The target is gibberellin regulated protein: MLSEKAKELENPSGPIHKEGGEGSLTIGQCPAACNVRCSATSHKKPCLFYCNYCCNKCLCVPSGTYGHKEECPCYNNWKTQEGGPKCP

The starting nanobody, numbered sequentially along its chain: QVQLQESGGGLVQAGGSLRLSCAASGRTGGIDDIGWFRQAPGKEREFVATVDLLTGITVYADFVKGRFTLSRDNAKNMVYLQMNSLKPEDTAVYYCGAFRISYRGGYRDPTVYWGQGTQVTVSS

The two are predicted to dock like this:
């Protein structure tokens, strides 16, 4: 009973706060996820570096090779000094 | 542009500790990340640890496993790597690297600035 109540408190009812992406990966899974994410770019080395950099903190990589960053708010919100996205 | 000077390397017995320092000078504005990479003989340069200068978030390579701690002193433009529980496989030249990220045509285009490196040798 306590684990179910703790679950309910940690995951309040509401459509937007249920996620399959944020925190869904282990650090060990980041390289494989980033290989997929970076599979379409000719700039593979910097893509892989920053994808893994961000995944090591966020434990999430957006699906596909482009877009879908709303799946991973931590990944999506990380910005460079110029104000552009840090994570590919 | 930015200039980086490493120091603190040396010879240490396995299980020992070293503290590396990286002094940044010159054009330090606009740097997104600063940190440490290493290169052992016959291997490619590999990531060790960096700090995102905008957020303060640090990221470590998996092999670090809590043995190394990155810290910084912004007033002195210094970044430090405290290395504990050193192993012979940590033997490498350690480079301080600074990254400036620009976007060109939708691509992340980092310019990387390297120091000359400092040798760390861990004997058994």
């Amino acid at each position: 009973m306590l684990s179910e109540k703790a679950k309910e408190l940690e995951n309040p009812s509401g459509p937007i706060h249920k996620e399959g992406g944020e925190g869904s990966l282990t650090i060990g899974q980041c390289p494989a996820a980033c290989n997929v994410r970076c599979s379409a770019t000719s700039h593979k080395k910097p893509c892989l570096f920053y994808c893994n950099y961000c995944c090591n903190k966020c434990l999430c990589v957006p699906s596909g090779t482009y877009g879908h960053k709303e799946e991973c708010p931590c990944y999506n919100n990380w910005k460079t000094q110029e104000g552009g996205p840090k994570c590919p | 542009q930015v200039q980086l000077q490493e120091s603190g390397g040396g010879l240490v017995q396995a299980g020992g500790s070293l503290r590396l320092s990286c002094a940044a000078s010159g054009r330090t504005g606009g740097i997104d990340d600063i940190g440490w990479f290493r290169q052992a003989p016959g291997k490619e340069r590999e990531f060790v640890a960096t700090v995102d200068l905008l957020t303060g978030i640090t990221v470590y390579a998996d092999f670090v496993k809590g043995r190394f701690t990155l810290s910084r002193d912004n007033a002195k433009n210094m970044v430090y790597l405290q290395m504990n529980s050193l192993k012979p496989e940590d033997t490498a030249v350690y480079y301080c690297g600074a990254f400036r990220i620009s976007y060109r045509g939708g691509y992340r285009d980092p310019t990387v600035y390297w120091g000359q490196g400092t040798q760390v040798t861990v004997s058994s």

Plausible as they may be, all structures and binding effects here are computed predictions, not measurements.

Q: Binder D33 and D52 form salt bridges with target K86, which binder I101 also touches. Is the D33S/D52P/I101R mutant a tighter or looser binder than the starting design?

A: Far looser, by prediction, with no reliable bound structure. Removing both acids and adding an arginine probably makes the site inhospitable to lysine.

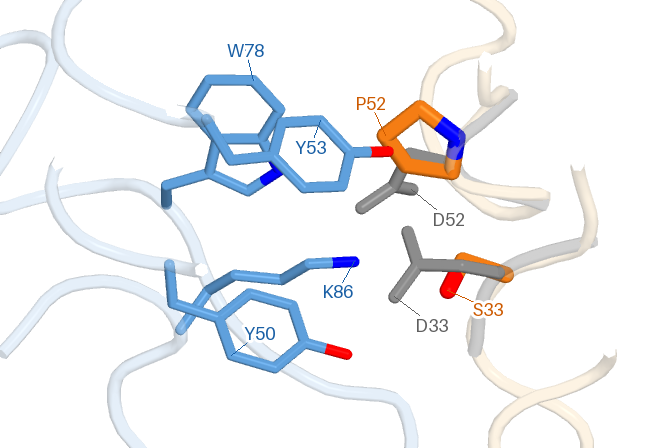
D33S and D52P overlaid on the earlier pose, with old side chains gray, new ones orange, and target Y50, Y53, W78 and K86 blue. Dashes in these pictures mark polar contacts in a single prediction; the discussion ignores those that don't recur across predictions.

Q: Binder D33 also hydrogen-bonds to target Y50 and Y53, and D52 to target W78, while F99 grazes target F49 and Y50. Good or bad for binding: D33W/D52Q/F99Y?

A: Very bad, in the prediction. No convincing complex forms, perhaps because both charges vanish and tryptophan crowds the target's tyrosines.

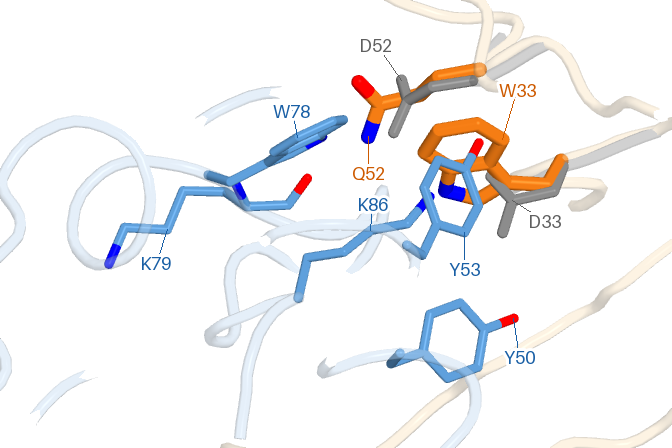
D33W and D52Q overlaid near target Y50, Y53, W78 and K86.

Q: Binder L53 and L54 meet target Q81, Y107 touches target H43, and R108 hydrogen-bonds to the target's P85–C87 backbone. Does L53P/L54R/Y107R/R108N improve the binder?

A: It appears not; predicted binding worsens. R54 still meets Q81, but R107 leaves H43. N108 keeps two backbone partners yet loses arginine's broad packing, a plausible cost.

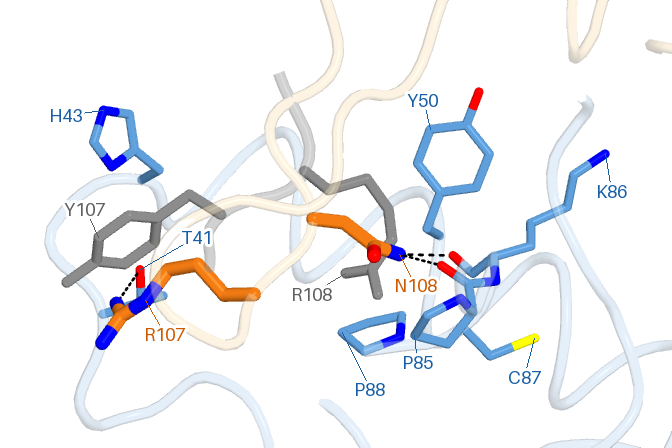
R108N and Y107R near target H43 and P85–P88.

Q: Binder D33 pairs with target K86, L54 leans on target Q81, and R108 lines the target's tail. Would D33L/L54N/R108V beat the incumbent, our best design so far?

A: Probably not; it is predicted to fall far short, without a dependable fit. Leucine and valine side chains offer neither charge nor hydrogen bonds, which may explain it.

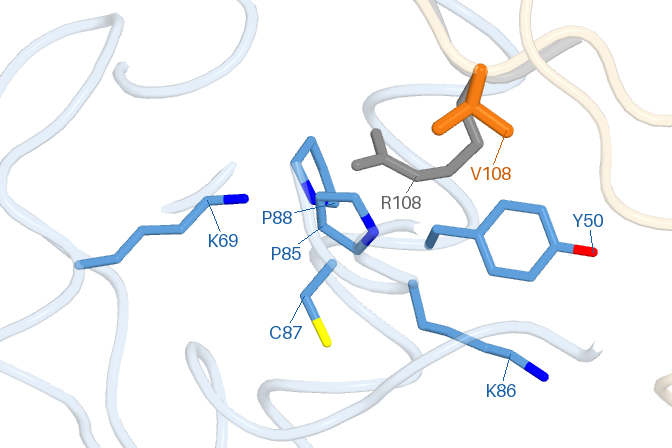
R108V overlaid near target Y50 and P85–P88.

Q: Binder G29 has no steady partner, G30 and L53 brush target Q81, and P110 rests against target P46 and Y50. Suppose we introduce G29S/G30R/L53R/P110E. What happens?

A: Predicted binding improves, and this becomes the incumbent. The first three residues only graze Q81, and E110 keeps proline's partners. Binder D33 and F99 now press against Y50, suggesting better seating, though no single substitution can take credit.

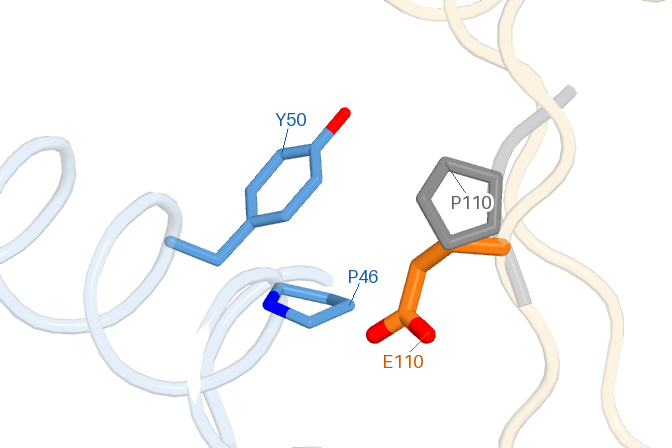
P110E beside target P46 and Y50.

Q: Binder S29 and D32 meet target Q81, Y103 lies on target G84 and P85, and E110 on target P46 and Y50. Is S29A/D32N/Y103W/E110D likely to gain or lose affinity?

A: It is predicted to lose heavily. The first three positions keep their contacts, but the shorter D110 scarcely reaches its partners, and binder D33 releases Y50. Loosening around that tyrosine may be responsible.

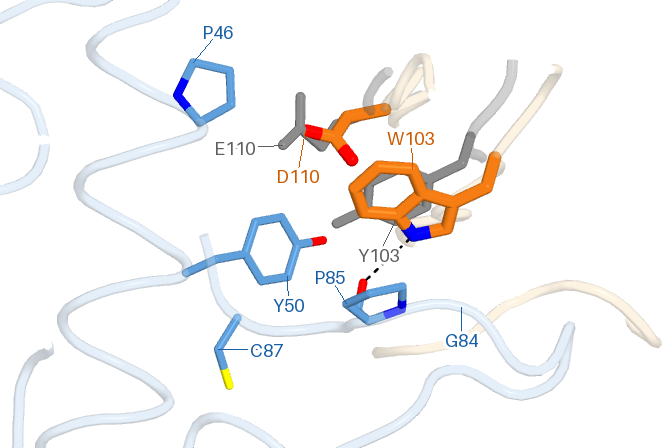
Y103W and E110D near target P46, Y50, G84 and P85.

Q: Binder S29 and I31 meet target Q81, D52 bonds to target W78 and K86, and S102 skims target E82. Does S29W/I31L/D52Y/S102R bind more tightly or loosely than the incumbent?

A: Much more loosely, as modelled. W29 gains a backbone bond to Q81 as L31 loses one. Y52 bonds to the target backbone at K79 and Q81, apparently poor compensation for the salt bridge and W78 bond.

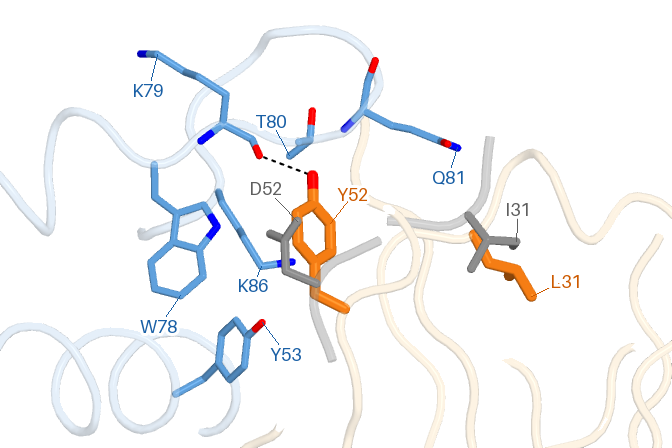
D52Y and I31L near target W78, Q81 and K86.

Q: Binder F99 covers target F49 and Y50, while Y103 and R108 hydrogen-bond to target P85's backbone. Is F99M/Y103F/R108H good or bad for binding?

A: Bad, by prediction. H108 keeps its backbone bonds, but F103, lacking a hydroxyl, loses its own. Binder M99 and D33 both lose Y50, which probably adds to the cost.

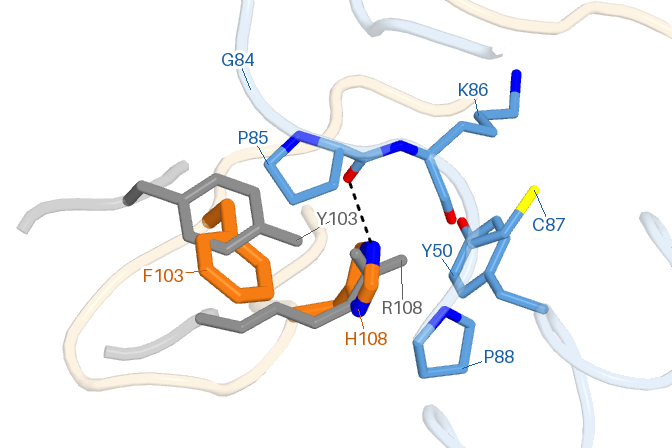
R108H and Y103F along target G84–P88.

Q: Binder L54 touches target Q81, I101 target Y50, T80 and K86, Y103 target P85, and E110 target P46 and Y50. Is L54Q/I101T/Y103F/E110F an improvement?

A: Apparently not; computed binding weakens. Q54 bonds to target K79's backbone and T101 to Y50, while F110 keeps its neighbours. The P85 bond disappears again, and with packing lost elsewhere may outweigh those gains.

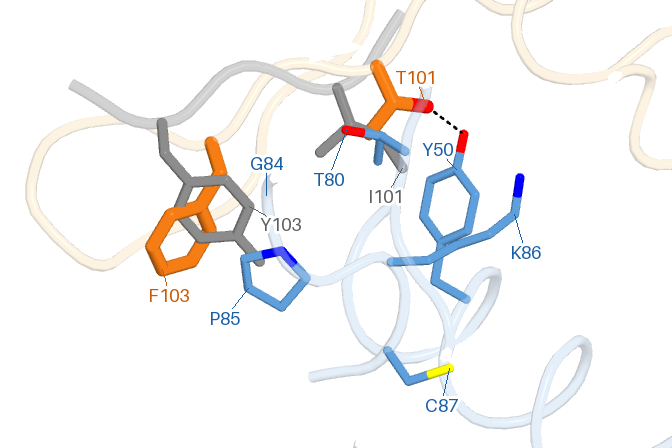
I101T and Y103F near target Y50, T80 and P85.

Q: Binder D32 bonds to target Q81's backbone, while D33 and D52 share target K86. If built, would D32G/D33Y/D52R outperform the incumbent?

A: Probably not; predicted binding is far poorer, with no settled arrangement. Three acids are gone, and the new arginine likely repels K86.

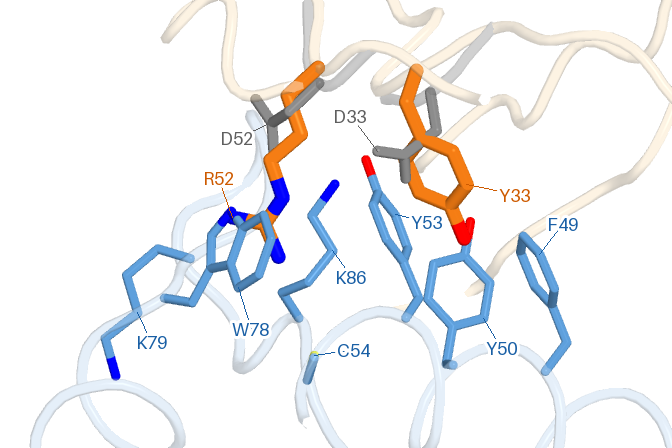
D52R and D33Y overlaid near target Y53, W78 and K86.

Q: Binder V51 grazes target Y53, I101 touches target Y50, T80 and K86, and R104 has no lasting contact. What would V51F/I101V/R104Q do to binding?

A: It is expected to improve, so all three carry forward. The smaller V101 keeps Y50 and T80, F51 only grazes Y53, and Q104 stays free. Binder F47 now reaches Y53, but the contacts offer no clear explanation.

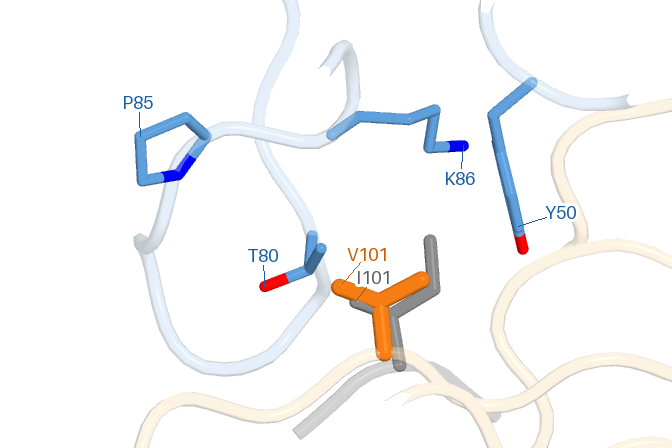
I101V near target Y50, T80 and K86.

Q: Binder F99 and V101 share target Y50, and R108 holds target P85, K86 and P88. Should F99L/V101I/R108K gain or lose affinity?

A: A large loss is predicted. L99 keeps its partners and I101 regains K86, but K108 retains only the K86 backbone bond, and binder D33 loses Y50. Charge alone seemingly cannot replace arginine's branched hydrogen-bonding group.

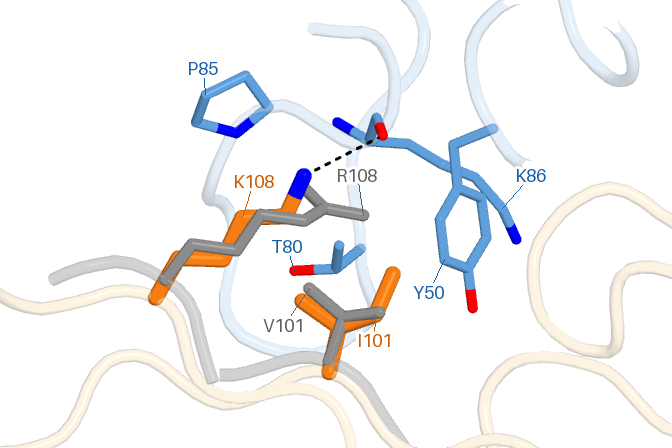
R108K and V101I near target Y50, P85 and K86, with the old binder overlaid on the new pose.

Q: Binder D33 and D52 pair with target K86, while F99 and E110 contact target Y50. Tighter or looser with D33E/D52T/F99W/E110D?

A: Far looser in the model, which finds no trustworthy complex. Threonine removes a charge and the other substitutions alter reach or bulk, so the fit may depend on precise geometry.

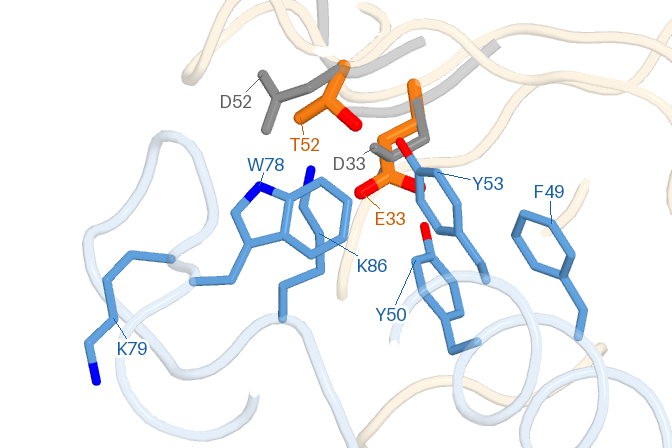
D33E and D52T overlaid near target Y50, Y53, W78 and K86.

Q: Binder I57 rests on target K57 and W78, and F99 on target F49 and Y50; I34 and Y107 currently lack steady partners. Good or bad: I34M/I57T/F99L/Y107G?

A: Good, by prediction, making this the incumbent. T57 and L99 preserve those contacts, M34 and G107 remain unengaged, and binder Q104 now meets target E82. Subtle loop adjustment is possible, but the cause is unclear.

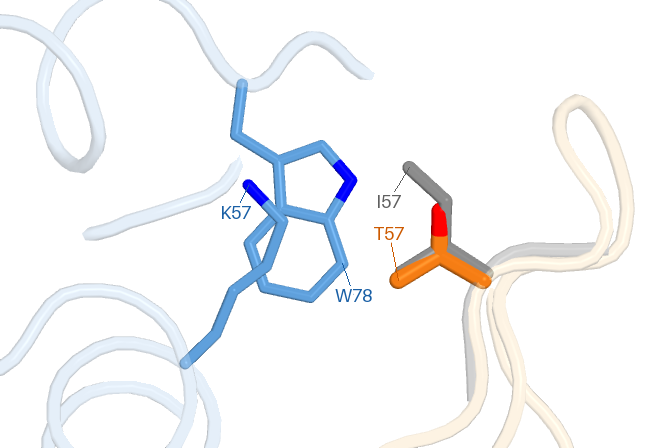
I57T beside target K57 and W78.

Q: Binder D52 pairs with target K86, L99 covers target F49 and Y50, and Y103 and R108 bond to the target's tail. Does D52N/L99A/Y103F/R108S help?

A: It appears not; modelled binding drops sharply, leaving no credible placement. Charge, hydrophobic cover and backbone bonds probably suffer together.

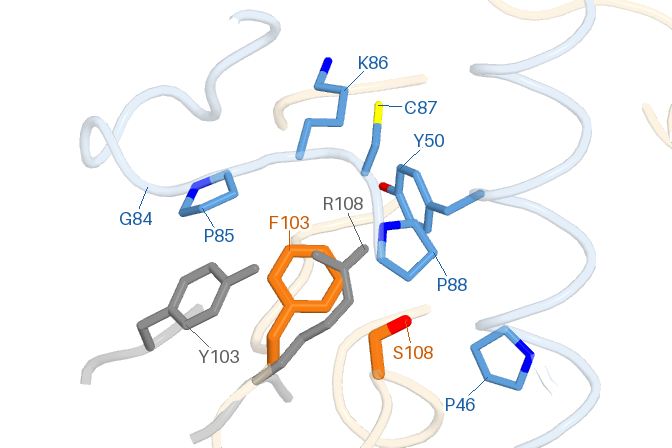
Y103F and R108S overlaid along target G84–P88.

Q: Binder D32 meets target T80 and Q81, T50 target F49 and Y53, and Y103 target P85; R100 forms a salt bridge with target E82. Would D32I/T50R/R100S/Y103N beat the incumbent?

A: It is expected to trail badly, and its position on the target is uncertain. Arginine may crowd the aromatic patch while the other substitutions strip polar contacts.

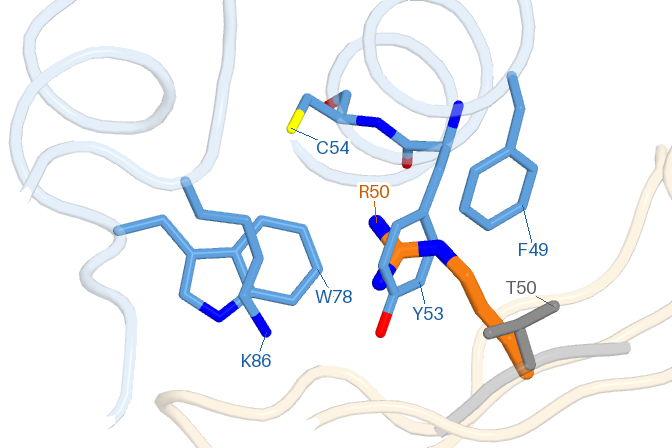
T50R overlaid near target F49 and Y53.

Q: Binder L99 lies against target F49 and Y50, Y103 against target P85, and Q104 against target E82. Suppose we make L99P/Y103F/Q104E. What follows?

A: Predicted binding weakens greatly, with no well-defined complex. Proline may distort the binder's CDR3 loop, glutamate may repel E82, and the tyrosine hydroxyl is missing.

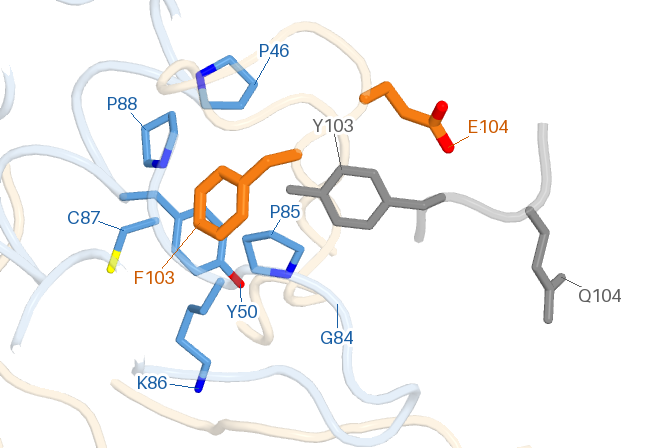
Y103F and Q104E overlaid, with target G84–P88.

Q: Binder R100 pairs with target E82, R108 holds the target's tail, and E110 touches target P46 and Y50. Does R100H/R108Y/E110K gain or lose affinity?

A: It loses much of its predicted affinity, and no reliable structure emerges. Both arginines' bonds are probably lost, and lysine may be unwelcome near target K45.

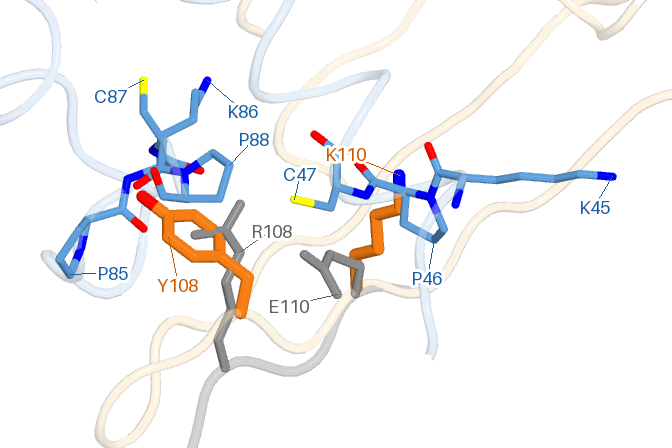
R108Y and E110K overlaid near target K45, P46 and P85–P88.

Q: Binder I31 bonds to target Q81, D33 to target Y50, Y53 and K86, and R100 to target E82; F51 brushes Y53. Is I31V/D33S/F51L/R100S tighter or looser?

A: Much looser, as computed. S33 hydrogen-bonds to K86 and S100's backbone to Y50, but both positions lose their salt bridges. Binder D32 turns from Q81 to K86, apparently an inadequate replacement, and V31 loses contact.

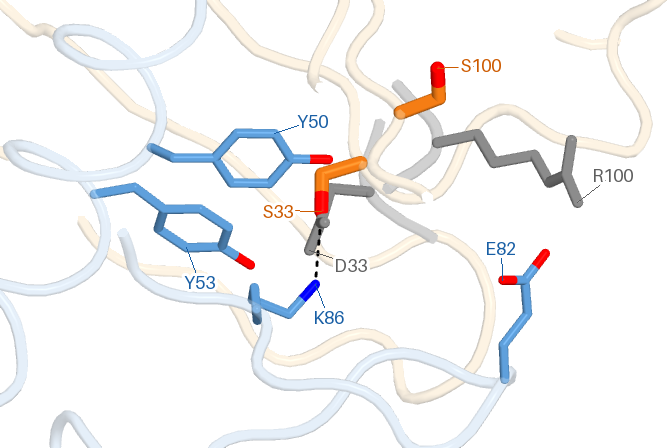
D33S and R100S near target Y50, Y53, E82 and K86.

The best design combines G29S/G30R/L53R/P110E, V51F/I101V/R104Q and I34M/I57T/F99L/Y107G. It has a confidently modelled interface and is predicted to bind far better than the start.

Its sequence: QVQLQESGGGLVQAGGSLRLSCAASGRTSRIDDMGWFRQAPGKEREFVATFDRLTGTTVYADFVKGRFTLSRDNAKNMVYLQMNSLKPEDTAVYYCGALRVSYQGGGRDETVYWGQGTQVTVSS

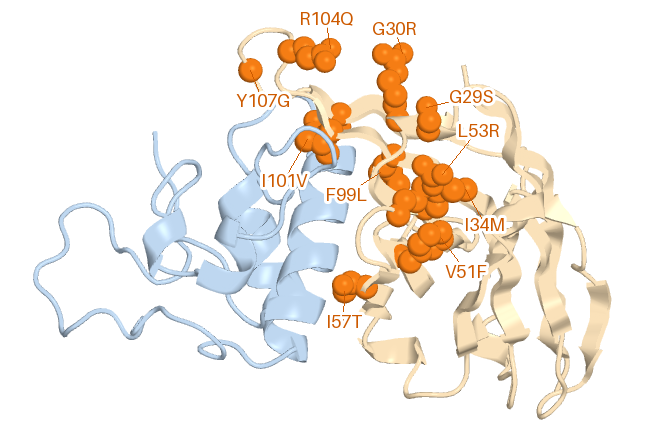
The final complex, with the target pale blue, the binder pale orange and changed side chains as orange spheres.

What does this target want? The predictions favor aspartates at binder positions 33 and 52, sharing target K86 and hydrogen-bonding to target Y50, Y53 and W78. They favor binder Y103 and R108 for holding the backbone of the target's tail, with binder D32 engaging target Q81 and binder R100 pairing with target E82.

The target's aromatic patch of F49, Y50 and Y53 suits hydrophobic partners: binder F37, F47 and V59, leucine or phenylalanine at 99, and valine or isoleucine at 101. At binder position 110, glutamate reaches target P46 and Y50 better than aspartate.

Because substitutions always come in groups, these preferences are inferences. Still, every mutant that replaces binder D33, D52, Y103 or R108 fares worse, even with a similar side chain. The predictions favor leaving that polar network intact, avoiding positive charge beside target K86, and varying the residues around it.